Side-chain swaps in a minibinder against an Acidianus Ni,Fe-hydrogenase maturation factor

The target is a Ni,Fe-hydrogenase maturation factor from Acidianus, possibly a single domain of it.

Target sequence: MKSVQVCALGYFYQGDYSIPLDAARELRNHNINVMDISLGAIKAASFLQIISPNSLLILTSEKRGNKELRIYRPTIDRDSVMGWTDITMGMRGYFMDIDSFISAAGSLGALPEDTTVFECEAEKTEGIGLSEWGRHCLQEMVDRVLSFIESPQ

Starting binder sequence: SKYEFKNAEEARAAIRQLIRRNRARGGAEGRDKERKAKQLLKLVQIYPDDPAFVRTAAQVFEQIQ

In silico complex, binder last:
């Protein structure tokens, strides 16, 4: 079994943006330790640097315009000026989307090269609870995490 | 997560015990976990009044036990 640190980046009470947090709760029922990194880049990077994982899986949701579960390896730019701007915003407790998080945490050196993102489309973006699409994608995300940990590529 | 800390004081107490336990164990594994636990203690001392931070610190504590 591959040693993968699983992290969740999400926000309750913003509709489908809570998918990764709901996924984390489900995965903990399967004895998978999911670290909640919805803390801004500096605090999250500090924890990641303690763990120092060789392989990182980030669960999140984002509005891109197409209803799908996206699985990708982000480009990590460790010297970006953009990353420093995102770090400053994260220090102030702003909502931090996955793109800003990768930029900021990458600039802090907290992301290993083997970083993968599982990202559900966020259809519903306000209020309590998931959309019907969100519930479907949540289930798919959980299933794909279990497969990924068992047989990572 | 099996561990939850009610506040930073509880977190620091648990982490200090983890430090002592790994120091007594010794060896490469004991030294590595002692180092990680000391780092975690420092972080909890920096952000003692952030409940979300303390909550995630419990997840890290569980990981490095």
């Amino acid at each position: 079994m591959k040693s993968v640190q699983v992290c969740a980046l999400g926000y309750f009470y913003q509709g489908d943006y809570s998918i990764p947090l709901d996924a984390a709760r489900e995965l903990r029922n399967h004895n998978i330790n999911v670290m909640d990194i919805s803390l801004g880049a500096i605090k999250a990077a500090s924890f990641l640097q303690i763990i120092s994982p060789n392989s990182l899986l980030i669960l999140t949701s984002e509005k891109r315009g197409n209803k799908e579960l996206r699985i990708y390896r982000p480009t990590i730019d460790r010297d970006s000026v953009m990353g420093w701007t995102d770090i400053t915003m994260g220090m102030r407790g702003y909502f931090m989307d996955i793109d800003s998080f990768i930029s900021a945490a990458g600039s802090l050196g907290a992301l290993p090269e083997d970083t993968t993102v599982f990202e559900c489309e966020a259809e519903k973006t306000e209020g309590i609870g998931l959309s019907e699409w969100g519930r479907h994608c949540l289930q798919e995300m959980v299933d794909r995490v279990l497969s990924f940990i068992e047989s990572p590529q | 997560s099996k561990y939850e800390f009610k506040n930073a004081e509880e977190a620091r107490a648990a982490i200090r015990q983890l430090i002592r336990r790994n120091r007594a164990r010794g060896g490469a594994e004991g030294r590595d976990k002692e180092r990680k636990a000391k780092q975690l203690l420092k972080l909890v001392q920096i952000y003692p009044d952030d409940p979300a931070f303390v909550r995630t610190a419990a997840q890290v504590f569980e990981q490095i036990q």

All structures and all changes in binding described here are computational predictions, and none has been checked by measurement.

1. Q: What does Q59->M, in the binder's third helix, do to the starting design? A: Predicted binding is reduced. The binder's Q59 lies against target M35 and hydrogen bonds to the backbone of target D36, while its own backbone bonds to target N33. Methionine keeps the M35 and N33 contacts and also reaches target R28, but the bond to D36 disappears. The two side chains are similar in length, so the likely difference is the glutamine amide, which can pair with an exposed backbone group as methionine's nonpolar tip cannot. The starting sequence remains the working design.

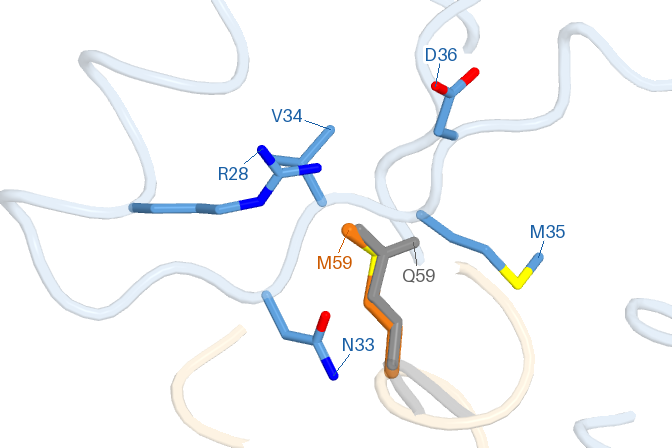
Q59->M near target R28, N33, V34, M35 and D36, with the old side chain in gray, the new one in orange and the target's residues in blue. Here and below, any dashes link polar atoms that lie close in one sampled model; some don't hold up in repeat predictions, and the text doesn't count them.

2. Q: How does the binder fare with L40->I + A57->V, in its second and third helices? A: It is expected to be a weaker binder. Its L40 touches both F47 and I50 of the target, whereas isoleucine touches only I50. At binder position 57, valine meets target F47 just as alanine does. Both new residues branch close to the backbone, which makes them less adaptable within a helix. The lost contact with F47 is a plausible cause, but this step cannot divide the blame between the swaps. Neither is kept.

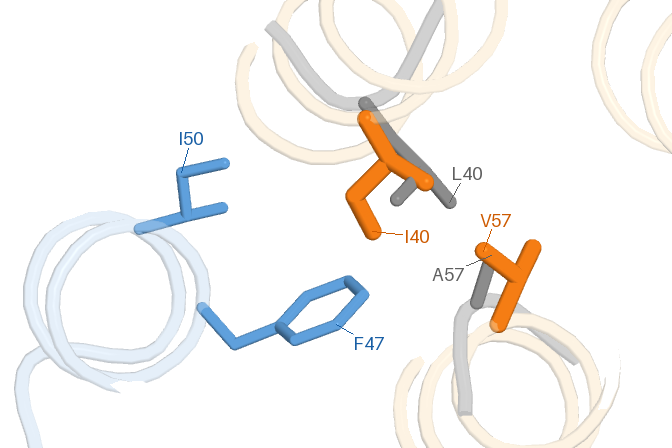
L40->I + A57->V, shown with target F47 and I50.

3. Q: What follows from A52->G, which removes a methyl group from the binder's third helix? A: Predicted binding is sharply reduced. Alanine only grazes target L39, and glycine does the same, so the contacts do not explain the drop. Glycine gives the backbone more freedom and is much less favorable in a helix than alanine. It may therefore unsettle the stretch that presents the binder's F53 and T56 to the target. The working design keeps A52.

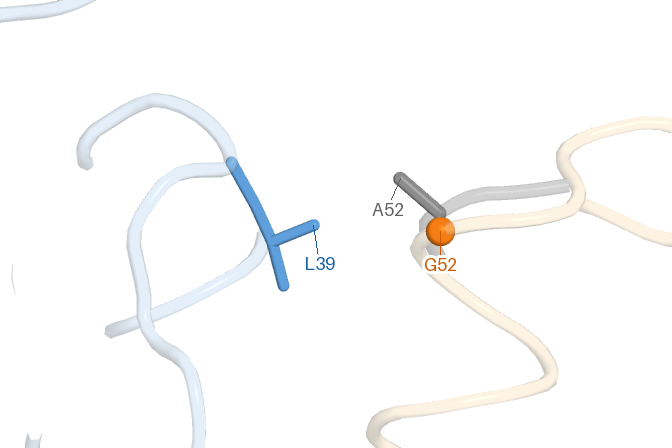
A52->G, shown with target L39.

4. Q: What is the effect of Q39->M in the binder's second helix? A: The swap is predicted to diminish binding. Glutamine and methionine both rest against target I50, and no new partner appears. Pairing a hydrophobic side chain with an isoleucine might seem attractive, but the carbon stem of glutamine already supplies that contact. The contacts leave the loss unexplained, although a polar tip may be more comfortable at this edge of the interface. The swap is dropped.

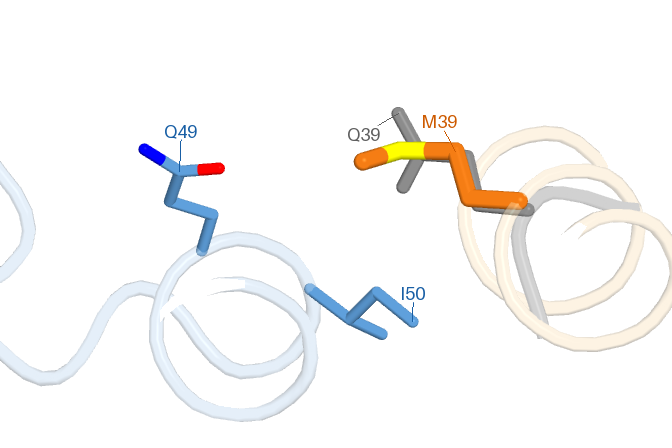
Q39->M, shown with target Q49 and I50.

5. Q: What happens with S1->E + Q39->W, at the binder's N-terminus and in its second helix? A: Predicted binding is reduced. The binder's S1 brushes target R28, but glutamate forms no lasting contact there, despite carrying the opposite charge to arginine. Tryptophan at binder position 39 stays on target I50 and extends onto target Q49. Covering more surface is not enough in this combination. The result fits the idea that position 39 gains little from hydrophobic bulk, though the terminal swap could also contribute. The working design is still the starting sequence.

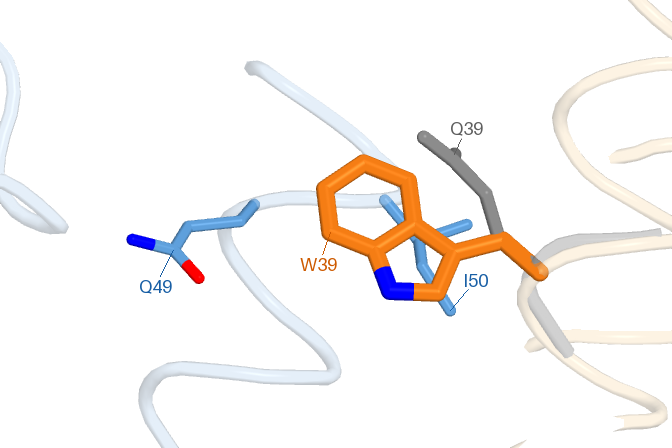
Q39->W, shown with target Q49 and I50.

6. Q: How does the design respond to Q39->R + Q63->M, in the binder's second and third helices? A: Predicted binding is improved. Arginine at position 39 preserves the contact with target I50 and adds a hydrogen bond to the backbone of target Q49. Its long stem can lie along a hydrophobic neighbor while its charged tip donates to a backbone carbonyl. At position 63, glutamine hydrogen bonds to target N33 and touches target I51. Methionine gives up that bond but nestles against target Q5, N33, M35 and I51, and the binder's T56 meanwhile loses touch with M35. Either the new hydrogen bond or the broader packing could account for the gain, since neither swap is tested alone. Both enter the working design.

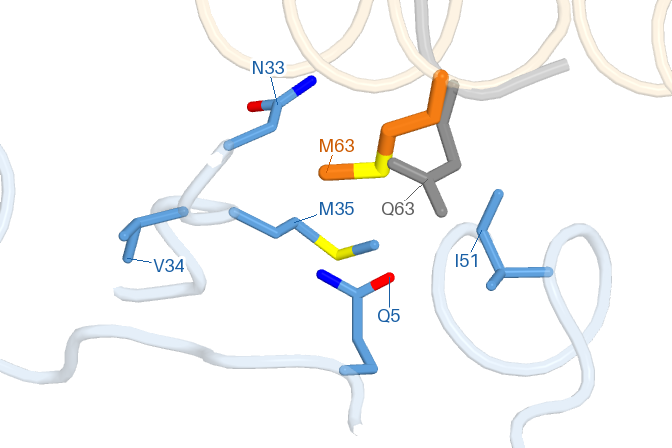
Q63->M, shown with target Q5, N33, V34, M35 and I51.

7. Q: What comes of E62->Q, which removes a negative charge from the binder's third helix? A: Predicted binding is essentially unchanged. Glutamate makes only glancing contact with target N33, and so does glutamine. The two have nearly the same shape and either can accept a hydrogen bond, which suggests that the charge matters little at this peripheral position. The working design retains E62.

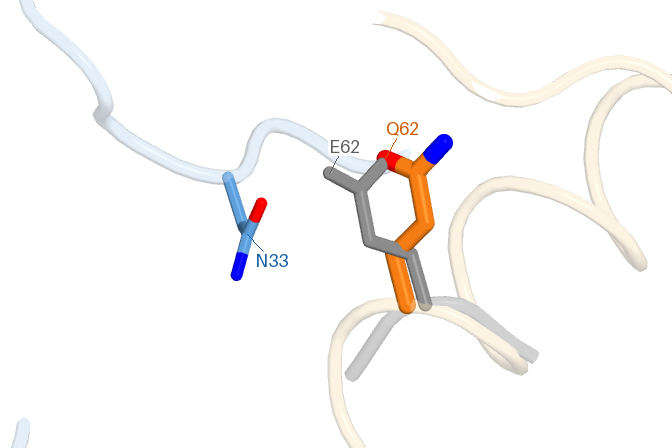
E62->Q, shown with target N33.

8. Q: What does L43->V, in the binder's second helix, do to the working design? A: The result is expected to be a weaker binder. Leucine spans S46, F47 and I50 on the target's helix. Valine, which is a carbon shorter, still meets S46 and I50 but falls short of F47. It probably fills the space between the helices less well, and its lower preference for helical structure may add to the cost. L43 stays.

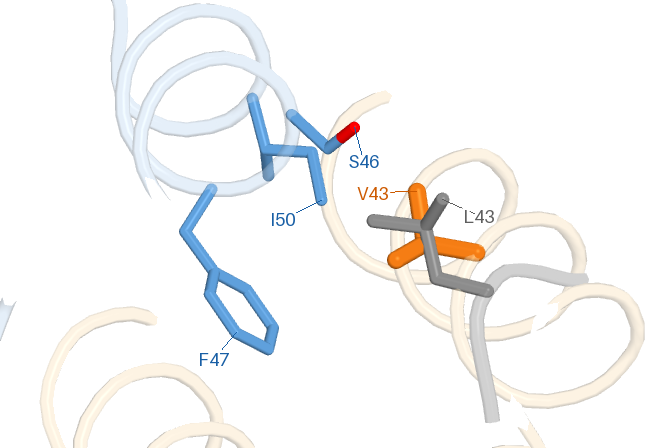
L43->V, shown with target S46, F47 and I50.

9. Q: What is the outcome of L43->K + F53->L, in the binder's second and third helices? A: Predicted binding is greatly reduced. No reliable bound arrangement emerges, so the new side chains cannot be assigned contacts. In the working design, the binder's L43 lies on target S46, F47 and I50, and its F53 lies on target K43 and F47. Lysine would bring a positive charge to a largely nonpolar patch, not far from the target's own K43, while leucine would remove a broad aromatic face. Either could be damaging, and their effects cannot be separated here. Both swaps are discarded.

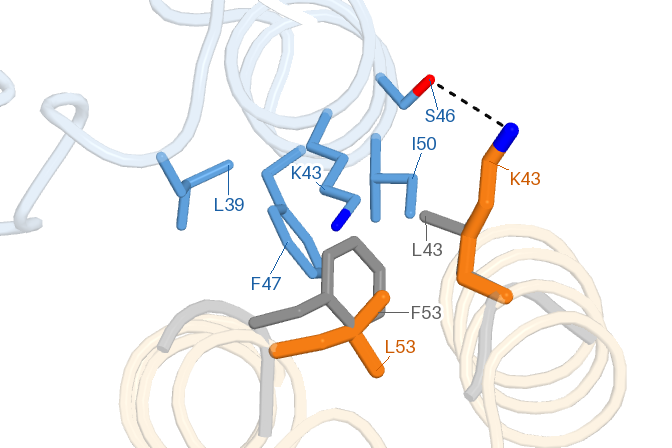
L43->K + F53->L, shown with target L39, K43, S46, F47 and I50.

10. Q: How does the binder fare with L43->F + A57->F, which places a ring in each of the same two helices? A: The pair is predicted to diminish binding severely. Again the position of the binder on the target is too uncertain for new contacts to be read. The original L43 and A57 both border target F47, so two added rings may crowd a space that the target's ring already occupies. Replacing the tiny alanine is the larger change in volume, but that does not establish it as the cause. The working design takes neither swap.

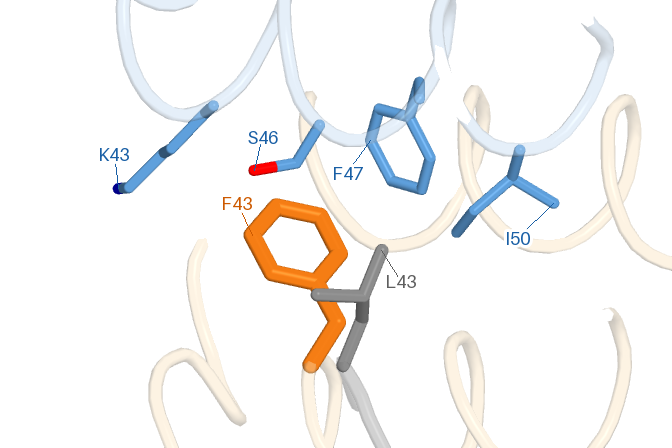
L43->F, shown with target K43, S46, F47 and I50.

11. Q: What about P48->R, in the loop between the binder's second and third helices? A: This swap is predicted to boost binding. Neither proline nor arginine makes a stable contact with the target, and the only change at the interface is that the binder's L43 no longer touches target F47. The contacts therefore do not explain the gain. Replacing proline frees the backbone, which might let the loop and its neighbors, binder Y47 and D50, settle better around target K43. The result also shows that the contact between L43 and F47 is dispensable, so it may not be the whole explanation for step 8. R48 joins the working design.

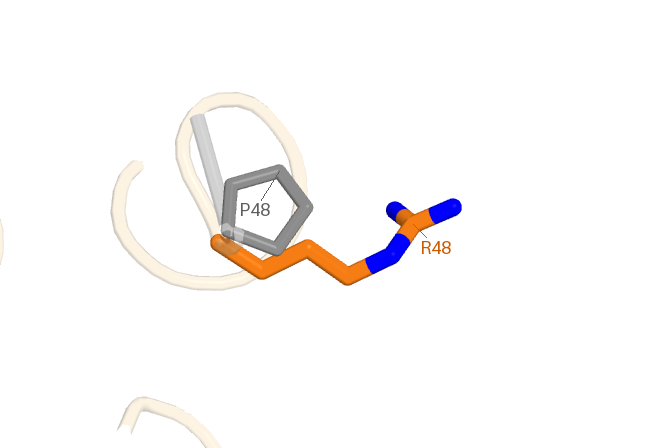
P48->R in the binder's loop, with no target residue close enough to be drawn.

12. Q: What is the effect of R12->M in the binder's first helix? A: Predicted binding stays about the same. Neither residue engages the target in a sustained way. Both are long and sit comfortably in helices, so the swap probably removes a positive charge without disturbing the binding face. It is not carried forward.

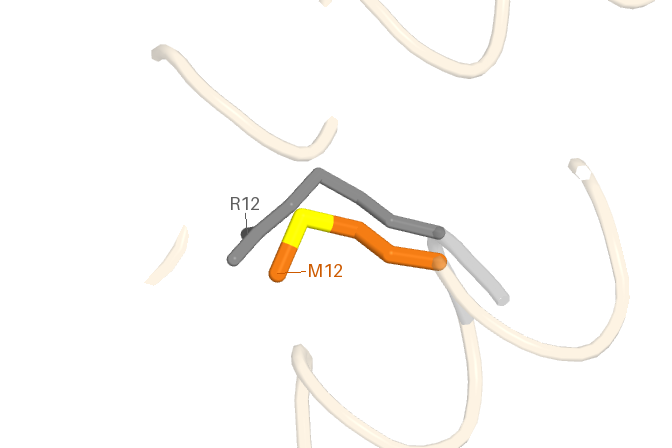
R12->M, with no target residue near enough to appear.

13. Q: What follows from A28->K in the binder's second helix? A: The design is expected to bind about as well as before. Although this helix supplies much of the interface, position 28 lies well before the turns that meet the target, and neither alanine nor lysine finds a steady partner. The added charge presumably just faces solvent. The working design keeps A28.

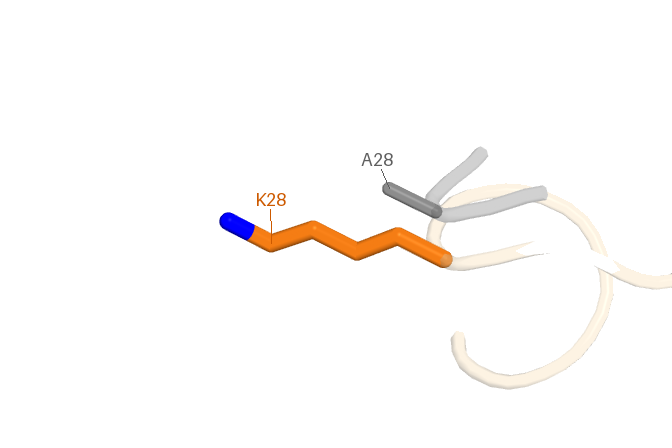
A28->K, with no target residue within drawing range.

14. Q: What does F53->Y, which adds a hydroxyl group in the binder's third helix, do? A: Predicted binding falls steeply. Tyrosine retains phenylalanine's contacts with target K43 and F47 and also touches target L39, so on contacts alone it would look harmless. Its hydroxyl, however, gains no hydrogen bond to the target. A reasonable inference is that the group is pushed into snug, nonpolar surroundings, where it sheds water without compensation. Together with step 9, this suggests a close fit for phenylalanine, although only this step isolates the position. F53 is retained.

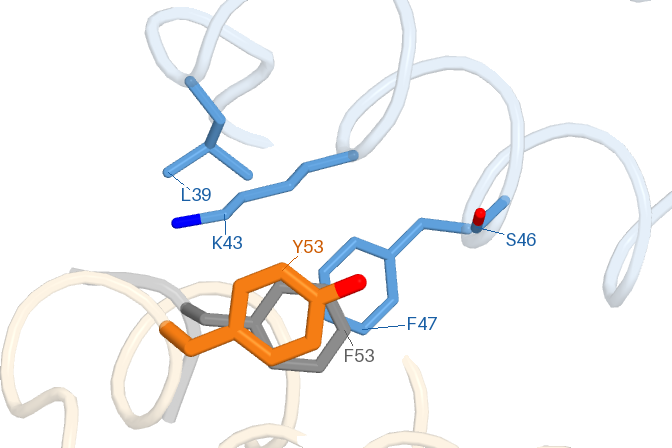
F53->Y, shown with target L39, K43, S46 and F47.

15. Q: How does the design respond to A11->L in the binder's first helix? A: Predicted binding is effectively unchanged. Position 11 has no persistent contact with the target in either form. Elsewhere, the binder's T56 regains its contact with target M35, and the backbone of binder Q59 loses its hydrogen bond to target N33. These shifts may offset each other or may simply be too small to matter. The swap is left out.

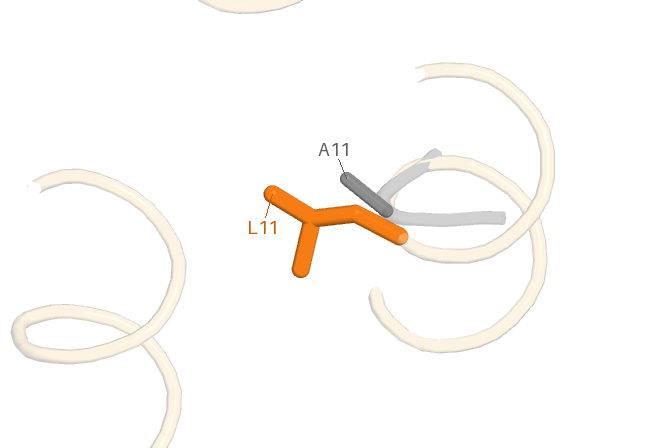
A11->L, with no target residue close enough to be shown.

16. Q: What happens when L40->I is made alone in the binder's second helix? A: The variant is expected to be a weaker binder. As in step 2, isoleucine holds on to target I50 but loses target F47. The binder's R39 also loses its hydrogen bond to the backbone of target Q49, and binder L43 slips off I50, while binder T56 picks up target M35. Leucine and isoleucine have the same atoms, so the position of the branch seems to determine how this helix seats. This swap is enough to lower predicted binding in the current working design, which leaves the effect of A57->V in step 2 unknown. L40 stays.

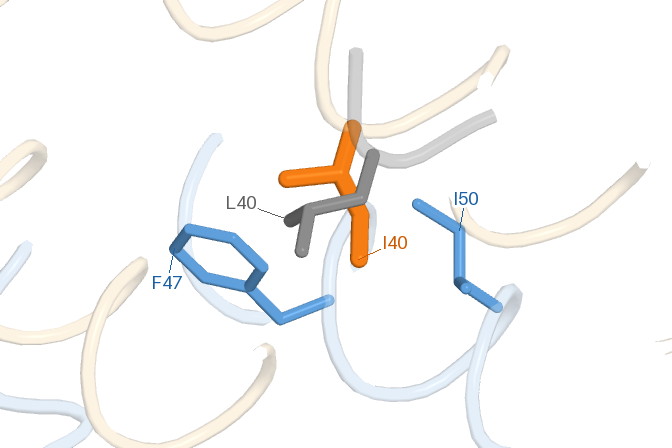
L40->I, shown with target F47 and I50.

17. Q: What comes of A52->I + T56->L, a turn apart in the binder's third helix? A: Predicted binding is reduced. Isoleucine at position 52, like alanine, only skims target L39. Leucine at position 56 keeps threonine's contacts with target L39 and F47, but merely leans on target D36 where threonine hydrogen bonds to its backbone. The surrounding contacts shift too: binder F53 gains target L39, and binder Q59 gains packing against target M35 and D36 but loses its backbone bond to target N33. Binder L40 parts from target F47, and binder V60 from target M35. Losing the threonine hydroxyl is a plausible cost, as is the added bulk, but neither swap is isolated. Both are set aside.

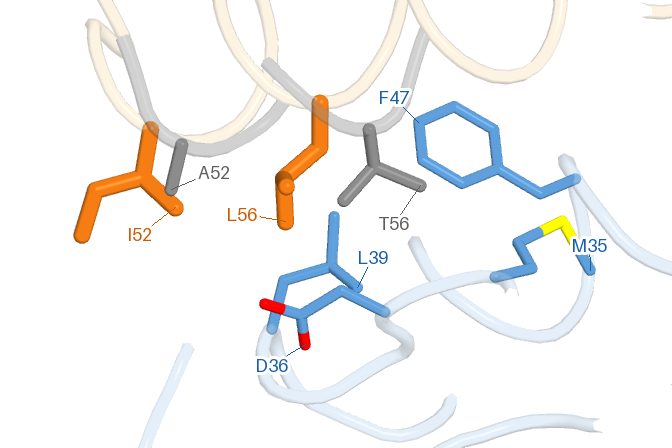
A52->I + T56->L, shown with target M35, D36, L39 and F47.

The best design overall carries Q39->R + P48->R + Q63->M. It is expected to be a much stronger binder than the starting design, and its interface is modelled with confidence.

Final binder sequence: SKYEFKNAEEARAAIRQLIRRNRARGGAEGRDKERKAKRLLKLVQIYRDDPAFVRTAAQVFEMIQ

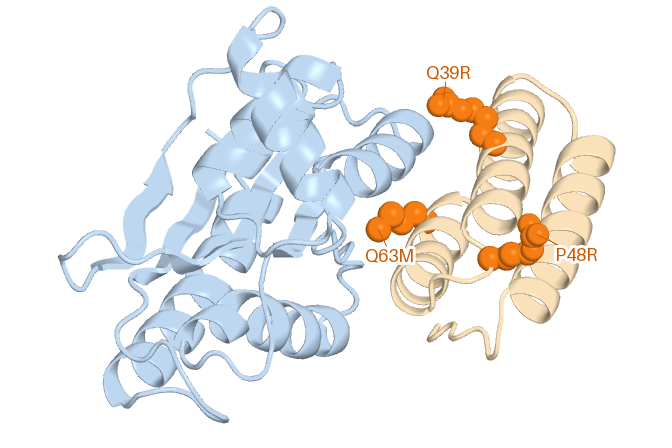
The whole final complex, with the target in pale blue, the binder in pale orange and the side chains that differ from the start as orange spheres.

The predictions favor a binder that closely covers the target's hydrophobic patch of M35, L39, F47, I50 and I51. Binder L40, F53, T56, A57 and V60 surround target F47, while binder K36, R39, L40 and L43 cover target I50. Shape matters as much as hydrophobicity here: leucine is preferred at binder positions 40 and 43, and phenylalanine at 53. Position 57 fares best with its original alanine, though its replacements are tested only in pairs.

Around that patch, the predictions favor polar groups that meet the target's backbone. Binder T56 and Q59 bond to target D36, and binder R39 bonds to target Q49, the arginine being favored together with a flexible, nonpolar M63 beside target M35 and I51. Binder Y47 rests against target K43, which also forms a salt bridge with binder D50. Away from direct contact, arginine is preferred to proline at binder position 48, while the swaps at 11, 12 and 28 make little difference, as does removing the charge at the peripheral position 62.

The changes predicted to weaken binding, and so to avoid, are glycine at binder position 52, a hydroxyl on the ring at 53, branching near the backbone at 40 or 43, and methionine in place of glutamine at 39 or 59. Paired swaps that put a charge or extra rings around target F47 are also strongly disfavored.